Interviewer: What surface does this nanobody cover on its target, a DUF22 domain-containing protein from Methanococcales?

Designer: It covers several strands and an adjoining loop, with a mix of nonpolar, polar and charged side chains. Every structure and outcome here is computed, and none rests on a binding measurement.

Interviewer: The target sequence is: MFKIVGRIKEIEEELKENKYPGKIKLEVLGKKECIIADEDAEFKAGEVKAIKIKKIELLPYTISIISAYAKHSIGTTLSIGEETPMPYGSKRIGEYAIFAAVKDGIVKKGDVIGNLLLLHGKE

The starting nanobody, numbered sequentially rather than by an antibody scheme, is: QLQLVESGGGLVQAGGSLRLSCTASGSTQDMGWFRQGPGKEREFVAVIHVYKGSTYYVDSVKGRFTISRDNAKNTLYLQMNSLKSEDTAVYYCAAKSGLNSLLMYWGKGTRVTVSS

Co-folded model of the target and the binder:
């Protein structure tokens, strides 16, 4: 769940006056976590499959978003998965990534294959 | 709104078998079963990972329970064999609706009682 840090009344006033555009400020508190391969895996161009990753702990009420940057030389991570899927209000553990290759190549153990932006959502 | 409807619970003697079913009203990703015994917290039982293509079970049910899915019927099954009194619980179907879904959807549960 996304928490907005700001004042709605002030935003409404800026939109009604002549302060549109560019007067709206939005701040988001979060952190980045690297998605790190925890095994070697060979890929063919166009192949999409699961690869084990170093575990990523998500605290209760954490929203995770794949960053558009920090791709791998042969492809990118589409999502992370949990061996035992748990609800939003529980601790969750990302244990694998669904990786899509655009080139033939090898993902090596220890390679960064993506980044997560972790945001605290509403309880 | 993804809805999950369980069926197949009931009273069974120890050593017996039951098959639980869960029909989903829409597309799902990972689907699985949880259970909650009397006075206990809800615990994980089994999951089918849709994209990974694998199954995973809590140790206490390995070799006795089998999870499966009929994609054409959008129905998840749990075949429970060699039932023990410790398996007495309300069994819940659970699903995530997308690869990165924040929400886990739950069924209402179906009661399984294993008598000696």

Each trial is compared with the best design so far, the reference. What does M104Y do in the binder's third binding loop, CDR3?

Designer: The start has no reliable pose, so M104's contacts are unknown. The mutation is predicted to be deleterious. The variant cannot be placed reliably either, which leaves the cause open.

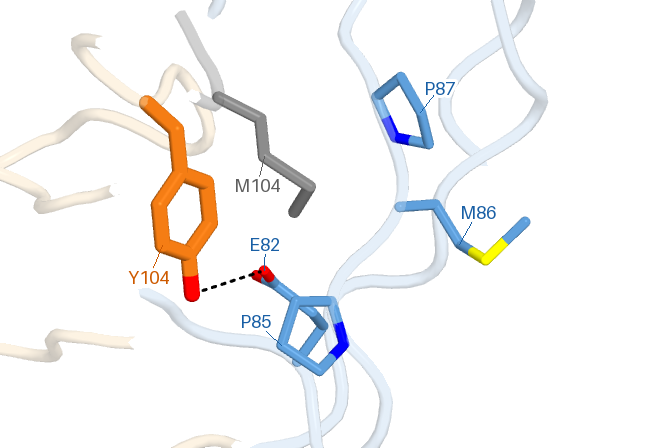
M104Y near target E82, P85, M86 and P87, with the old side chain gray, the new one orange and target residues blue. Here and below, any dashes link polar atoms that lie close in one sampled model; the text counts only contacts that most of the models share.

Interviewer: What about Y51F in CDR2 together with L102M in CDR3?

Designer: Neither original residue has known partners. The pair is predicted to diminish binding. With the pose still uncertain, I cannot separate the lost hydroxyl from the more flexible methionine.

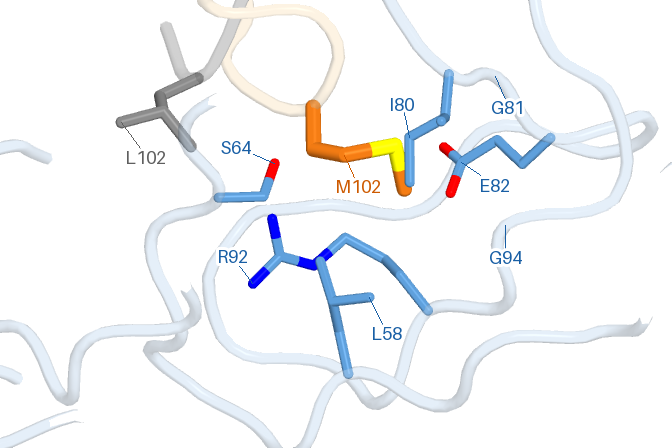
L102M near target S64, I80, E82 and R92, with the old binder laid onto the new pose.

Interviewer: And H49Y, in CDR2?

Designer: H49's contacts are likewise unresolved. The larger ring is predicted to be deleterious, and no dependable structure shows why.

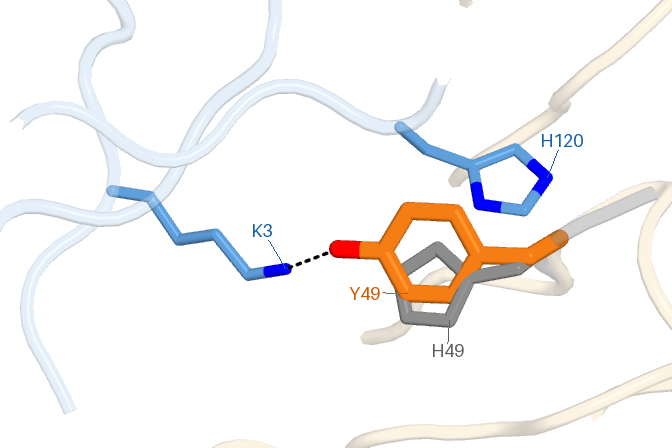
H49Y near target K3 and H120, with the old binder laid onto the new pose.

Interviewer: Suppose D30T in CDR1 is combined with L102N.

Designer: Neither D30 nor L102 has a defined contact. Together the mutations are predicted to be neutral, so the start remains the reference. A pose does emerge, with binder T30 against target P85 and binder N102 against target I63 and Y88, but it doesn't explain the unchanged ranking.

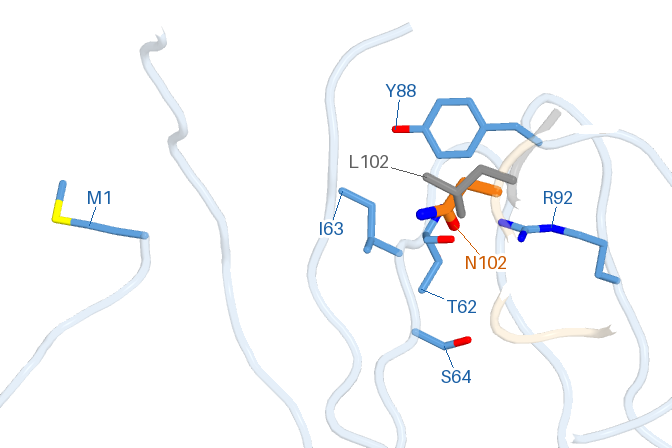
L102N near target I63, S64, Y88 and R92.

Interviewer: How does L99S fare in CDR3?

Designer: What L99 touches in the start is unclear. Serine is predicted to diminish binding. Lost nonpolar surface might be responsible, though there is no trustworthy pose to support that.

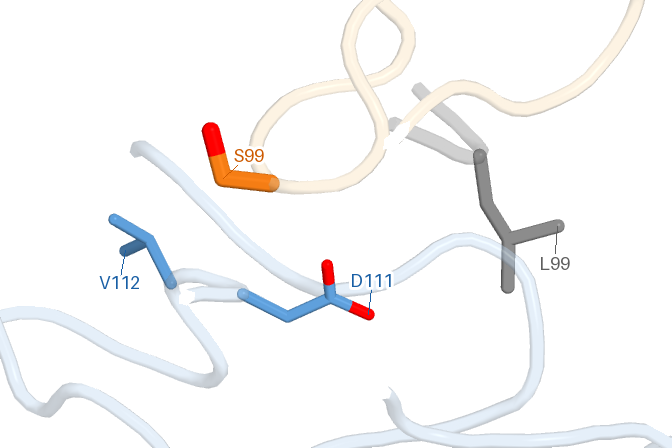
L99S near target D111 and V112, with the old binder laid onto the new pose.

Interviewer: What about L102N alone?

Designer: Again, the leucine has no assignable partners. This mutation is predicted to boost binding greatly, and the variant becomes the reference. Binder N102 rests against target I63 and hydrogen-bonds to both the backbone and side chain of S64. A short amide can donate and accept hydrogen bonds, which probably anchors the loop as leucine cannot. By comparison, D30T appears to cancel this gain in the earlier pair.

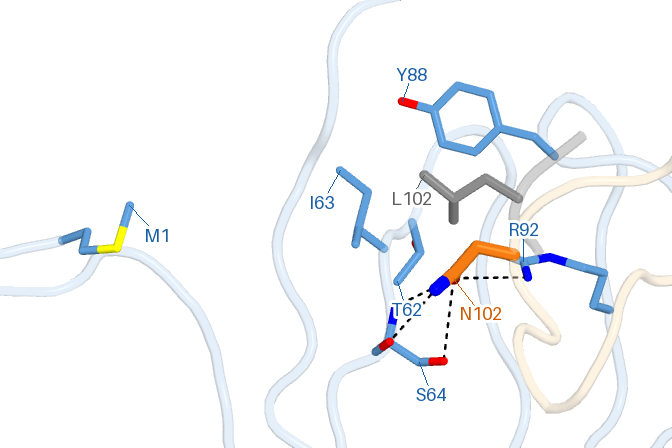
L102N near target T62, I63, S64 and R92.

Interviewer: What happens with K96V and N102Y, both in CDR3?

Designer: Binder K96 forms a salt bridge with target E82, touches P85 and hydrogen-bonds to the M86 backbone, though it lies near the like-charged R92. Binder N102 holds target I63 and S64. Replacing both is predicted to be strongly deleterious. The pose becomes uncertain, plausibly because two polar anchors go at once, but their shares are unknown.

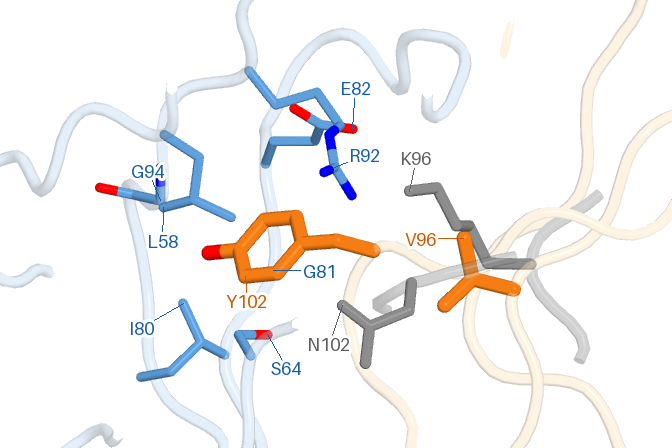
N102Y and K96V, with target S64, I80, E82 and R92.

Interviewer: How does L99S behave in this reference?

Designer: Here binder L99 lies against target L78, S79 and I98, and its backbone hydrogen-bonds to S79. The mutation is again predicted to diminish binding. Serine keeps no lasting contact, and binder S101 loses its backbone bond to target R92, so leucine's bulk may help seat the loop.

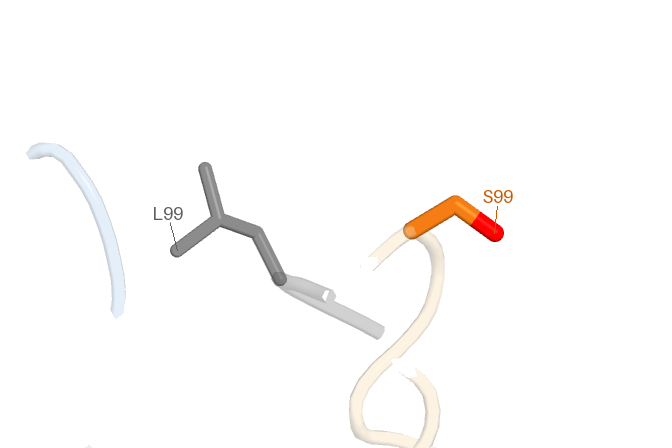
L99S, with the old binder laid onto the new pose and no target residue close enough to draw.

Interviewer: And S101M, nearby?

Designer: Binder S101 offers only that backbone bond to target R92. Methionine is predicted to be neutral and is not kept. It retains the bond and reaches target L58, I80 and E82, so extra packing alone seems insufficient here.

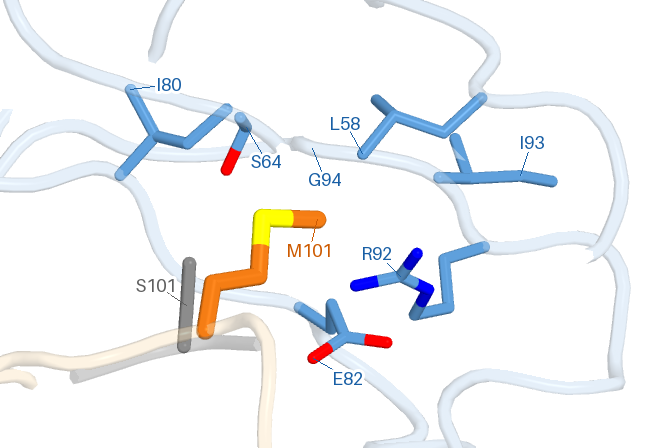
S101M near target L58, I80, E82 and R92.

Interviewer: What does M104Y do with N102 in place?

Designer: Binder M104 lies along P85, M86 and P87 of the target loop. Tyrosine is predicted to diminish binding sharply. No reliable pose remains, which suggests that a broad, rigid ring fits poorly where the flexible methionine sits.

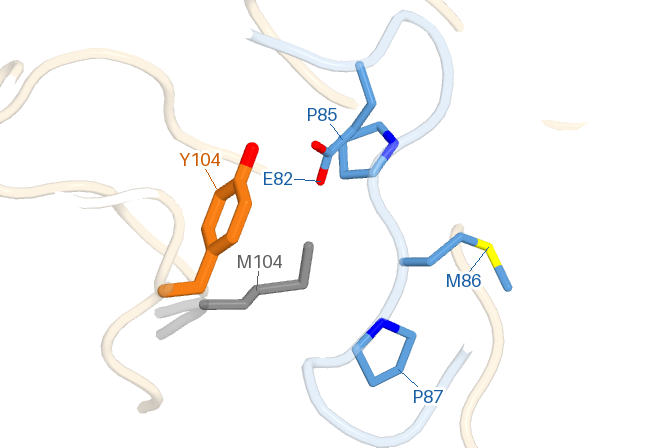
M104Y near target E82, P85, M86 and P87.

Interviewer: What about Y56K, just after CDR2, with S101H?

Designer: Binder Y56 touches target E83, and binder S101 has its backbone bond to target R92. The pair is predicted to be beneficial, and both enter the reference. Binder K56 still touches target E83 and adds a hydrogen bond to T84. Binder H101 keeps the backbone bond, contacts target I80 and hydrogen-bonds to S79 and to the side chain and backbone of S64, while binder N102 gives up one S64 bond. The richer polar network may explain the gain, but neither mutation is tested alone.

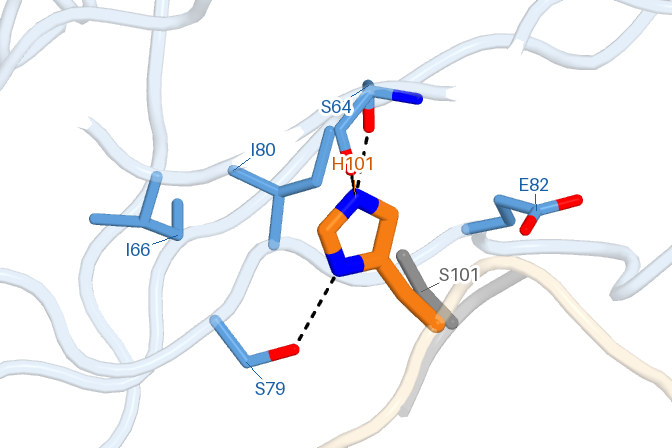
S101H near target S64, I66, S79 and I80.

Interviewer: How does V47Y fare, just before CDR2?

Designer: Binder V47 sits against target P85. The mutation is predicted to be highly deleterious. Tyrosine still meets that proline, and binder F34, F44 and H49 gain contact with it, but binder Q29 loses target S79, I80 and I98. The added bulk may tilt the nanobody away from the strands.

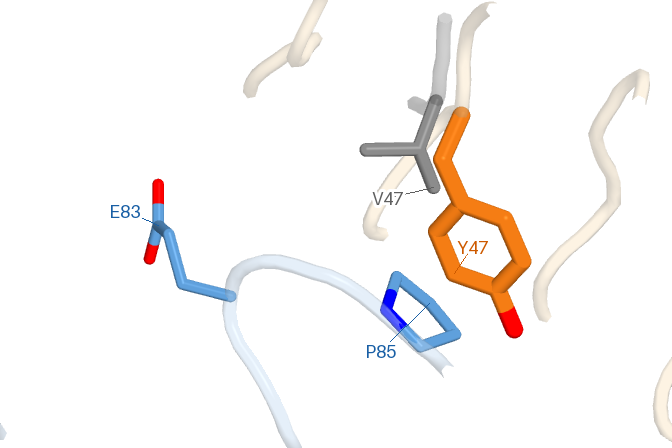
V47Y near target E83 and P85.

Interviewer: And V47L together with L99R?

Designer: Binder V47 touches target P85, while binder L99 covers target L78, S79 and I98. This combination is predicted to diminish binding greatly. L47 keeps the proline contact, but R99 finds no stable partner, and binder H101 loses its backbone bond to target R92. A charge may suit that largely nonpolar patch poorly, although the larger residue at 47 could also contribute.

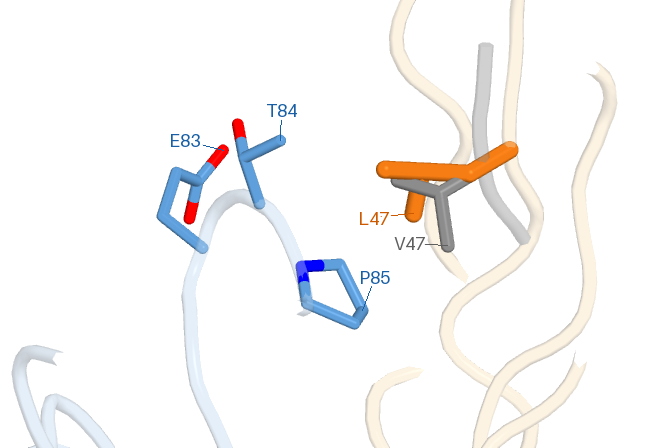
V47L near target E83, T84 and P85.

Interviewer: What does D30S do?

Designer: Binder D30 touches target P85 and hydrogen-bonds to Y96. Serine is predicted to boost binding and is carried forward. It only grazes those residues, while binder H49 picks up both interactions and releases the backbone of target E82. Perhaps a small, unbranched residue leaves histidine room that aspartate and the branched threonine do not.

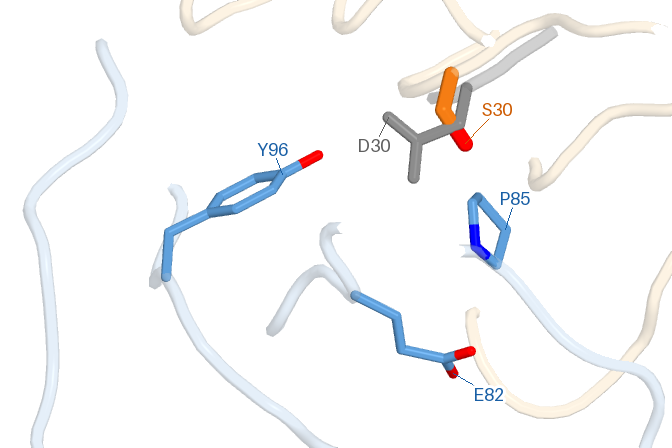
D30S near target E82, P85 and Y96.

Interviewer: What about L103K and M104L, in CDR3?

Designer: Binder L103 has no persistent target contact, and M104 lines target P85, M86 and P87. The pair is predicted to be strongly deleterious. K103 also has no steady partner, L104 keeps methionine's contacts, and binder H49 slips off target P85. Those changes hardly explain so large an effect.

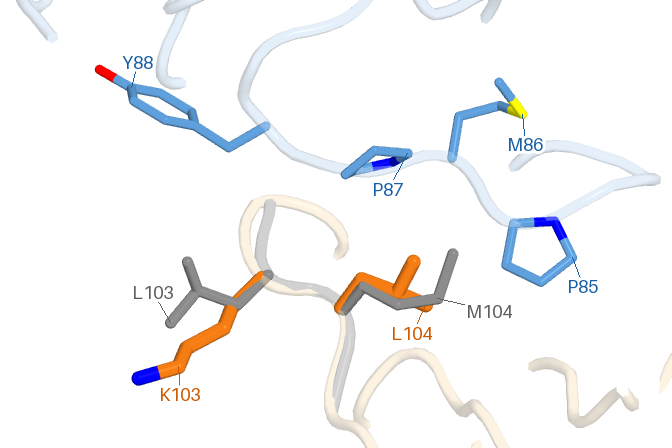
M104L and L103K, with target P85, M86, P87 and Y88.

Interviewer: Suppose both histidines change, through H49K and H101G.

Designer: Binder H49 touches target E83, P85 and Y96, bonding to Y96 and the E83 backbone. Binder H101 bonds to target S64 and S79 and leans on I66 and I80. Their replacement is predicted to diminish binding severely. K49 gains a salt bridge with target E95, but G101 merely brushes target I80 and E82, and binder Y51 and K52 lose packing on the strands. The rings probably supply a combination of shape and hydrogen bonding, though this trial cannot say which matters more.

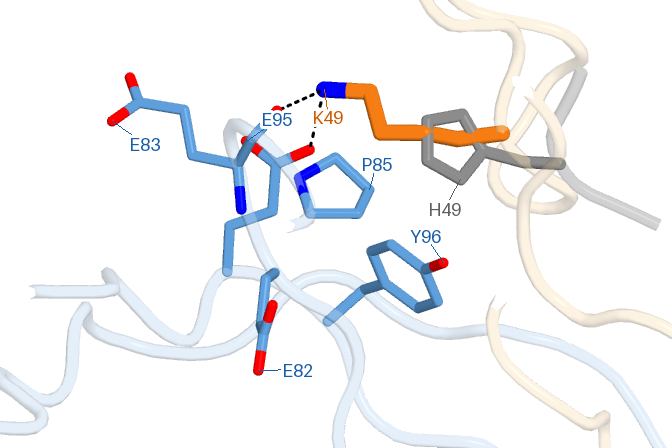
H49K near target E83, P85, E95 and Y96.

Interviewer: And S54R, in CDR2?

Designer: Binder S54 just skims target E83. Arginine is predicted to be very deleterious. It hydrogen-bonds to target Y96, while binder H49 loses its own Y96 bond and its P85 contact. The long side chain seems to displace a better arrangement, despite new contacts from binder Y51 to target E39 and A50.

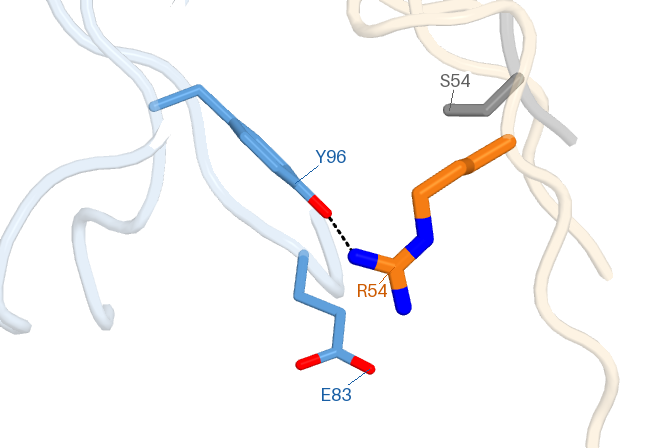
S54R near target E83 and Y96.

Interviewer: What does M104L do alone?

Designer: Binder M104 rests on target P85, M86 and P87. Leucine is predicted to be neutral, so methionine stays. The same packing survives, although binder H49 again leaves target P85. This points to L103K, alone or in combination, as the cause of that pair's decline, perhaps through the shape of CDR3.

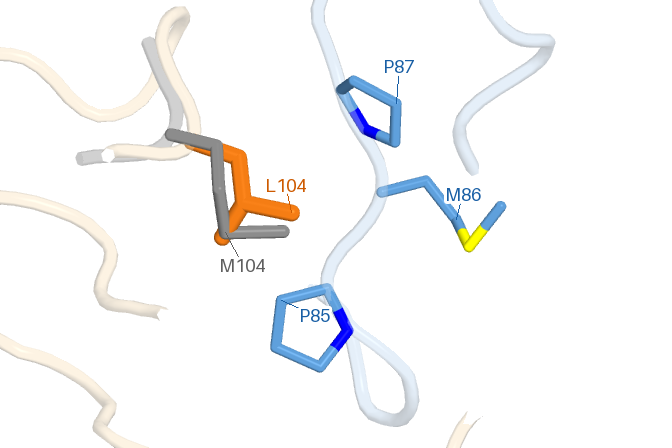
M104L near target P85, M86 and P87.

Interviewer: Which design ranks highest overall?

Designer: The one carrying D30S, Y56K, S101H and L102N, which together are predicted to boost binding greatly over the start, with a confidently modelled interface. Its sequence is: QLQLVESGGGLVQAGGSLRLSCTASGSTQSMGWFRQGPGKEREFVAVIHVYKGSTKYVDSVKGRFTISRDNAKNTLYLQMNSLKSEDTAVYYCAAKSGLNHNLMYWGKGTRVTVSS

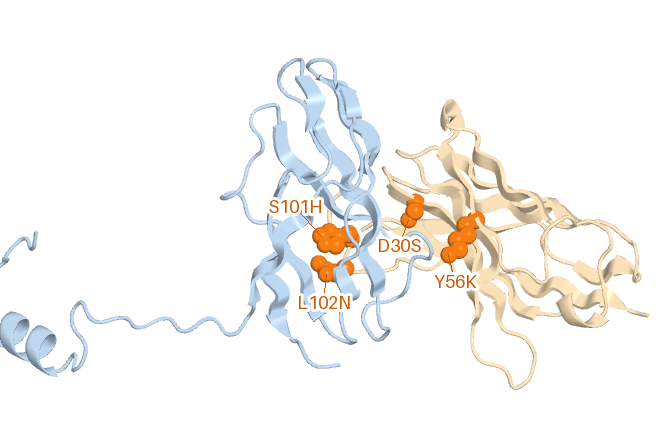
The whole final complex, with the target pale blue, the binder pale orange and side chains that differ from the start as orange spheres.

Interviewer: So what does this target want from a binder?

Designer: The predictions favor hydrogen-bonding side chains in CDR3, with binder N102 and H101 engaging target S64, S79 and R92. Asparagine has the clearest support, since H101 shares its credit with K56, which bonds to target T84. Along the target loop from E82 to P87, they favor a compact binder V47, methionine or leucine at 104, and K96 for its salt bridge. A small S30 appears to let binder H49 settle against target P85 and Y96.

They also favor keeping the leucines at binder positions 99 and 103, although neither is among the final design's main contacts. They disfavor tyrosine at 47, 49 or 104, arginine at 54, and replacing the polar anchors in pairs. A new contact seems to be worth little when it dislodges those around it.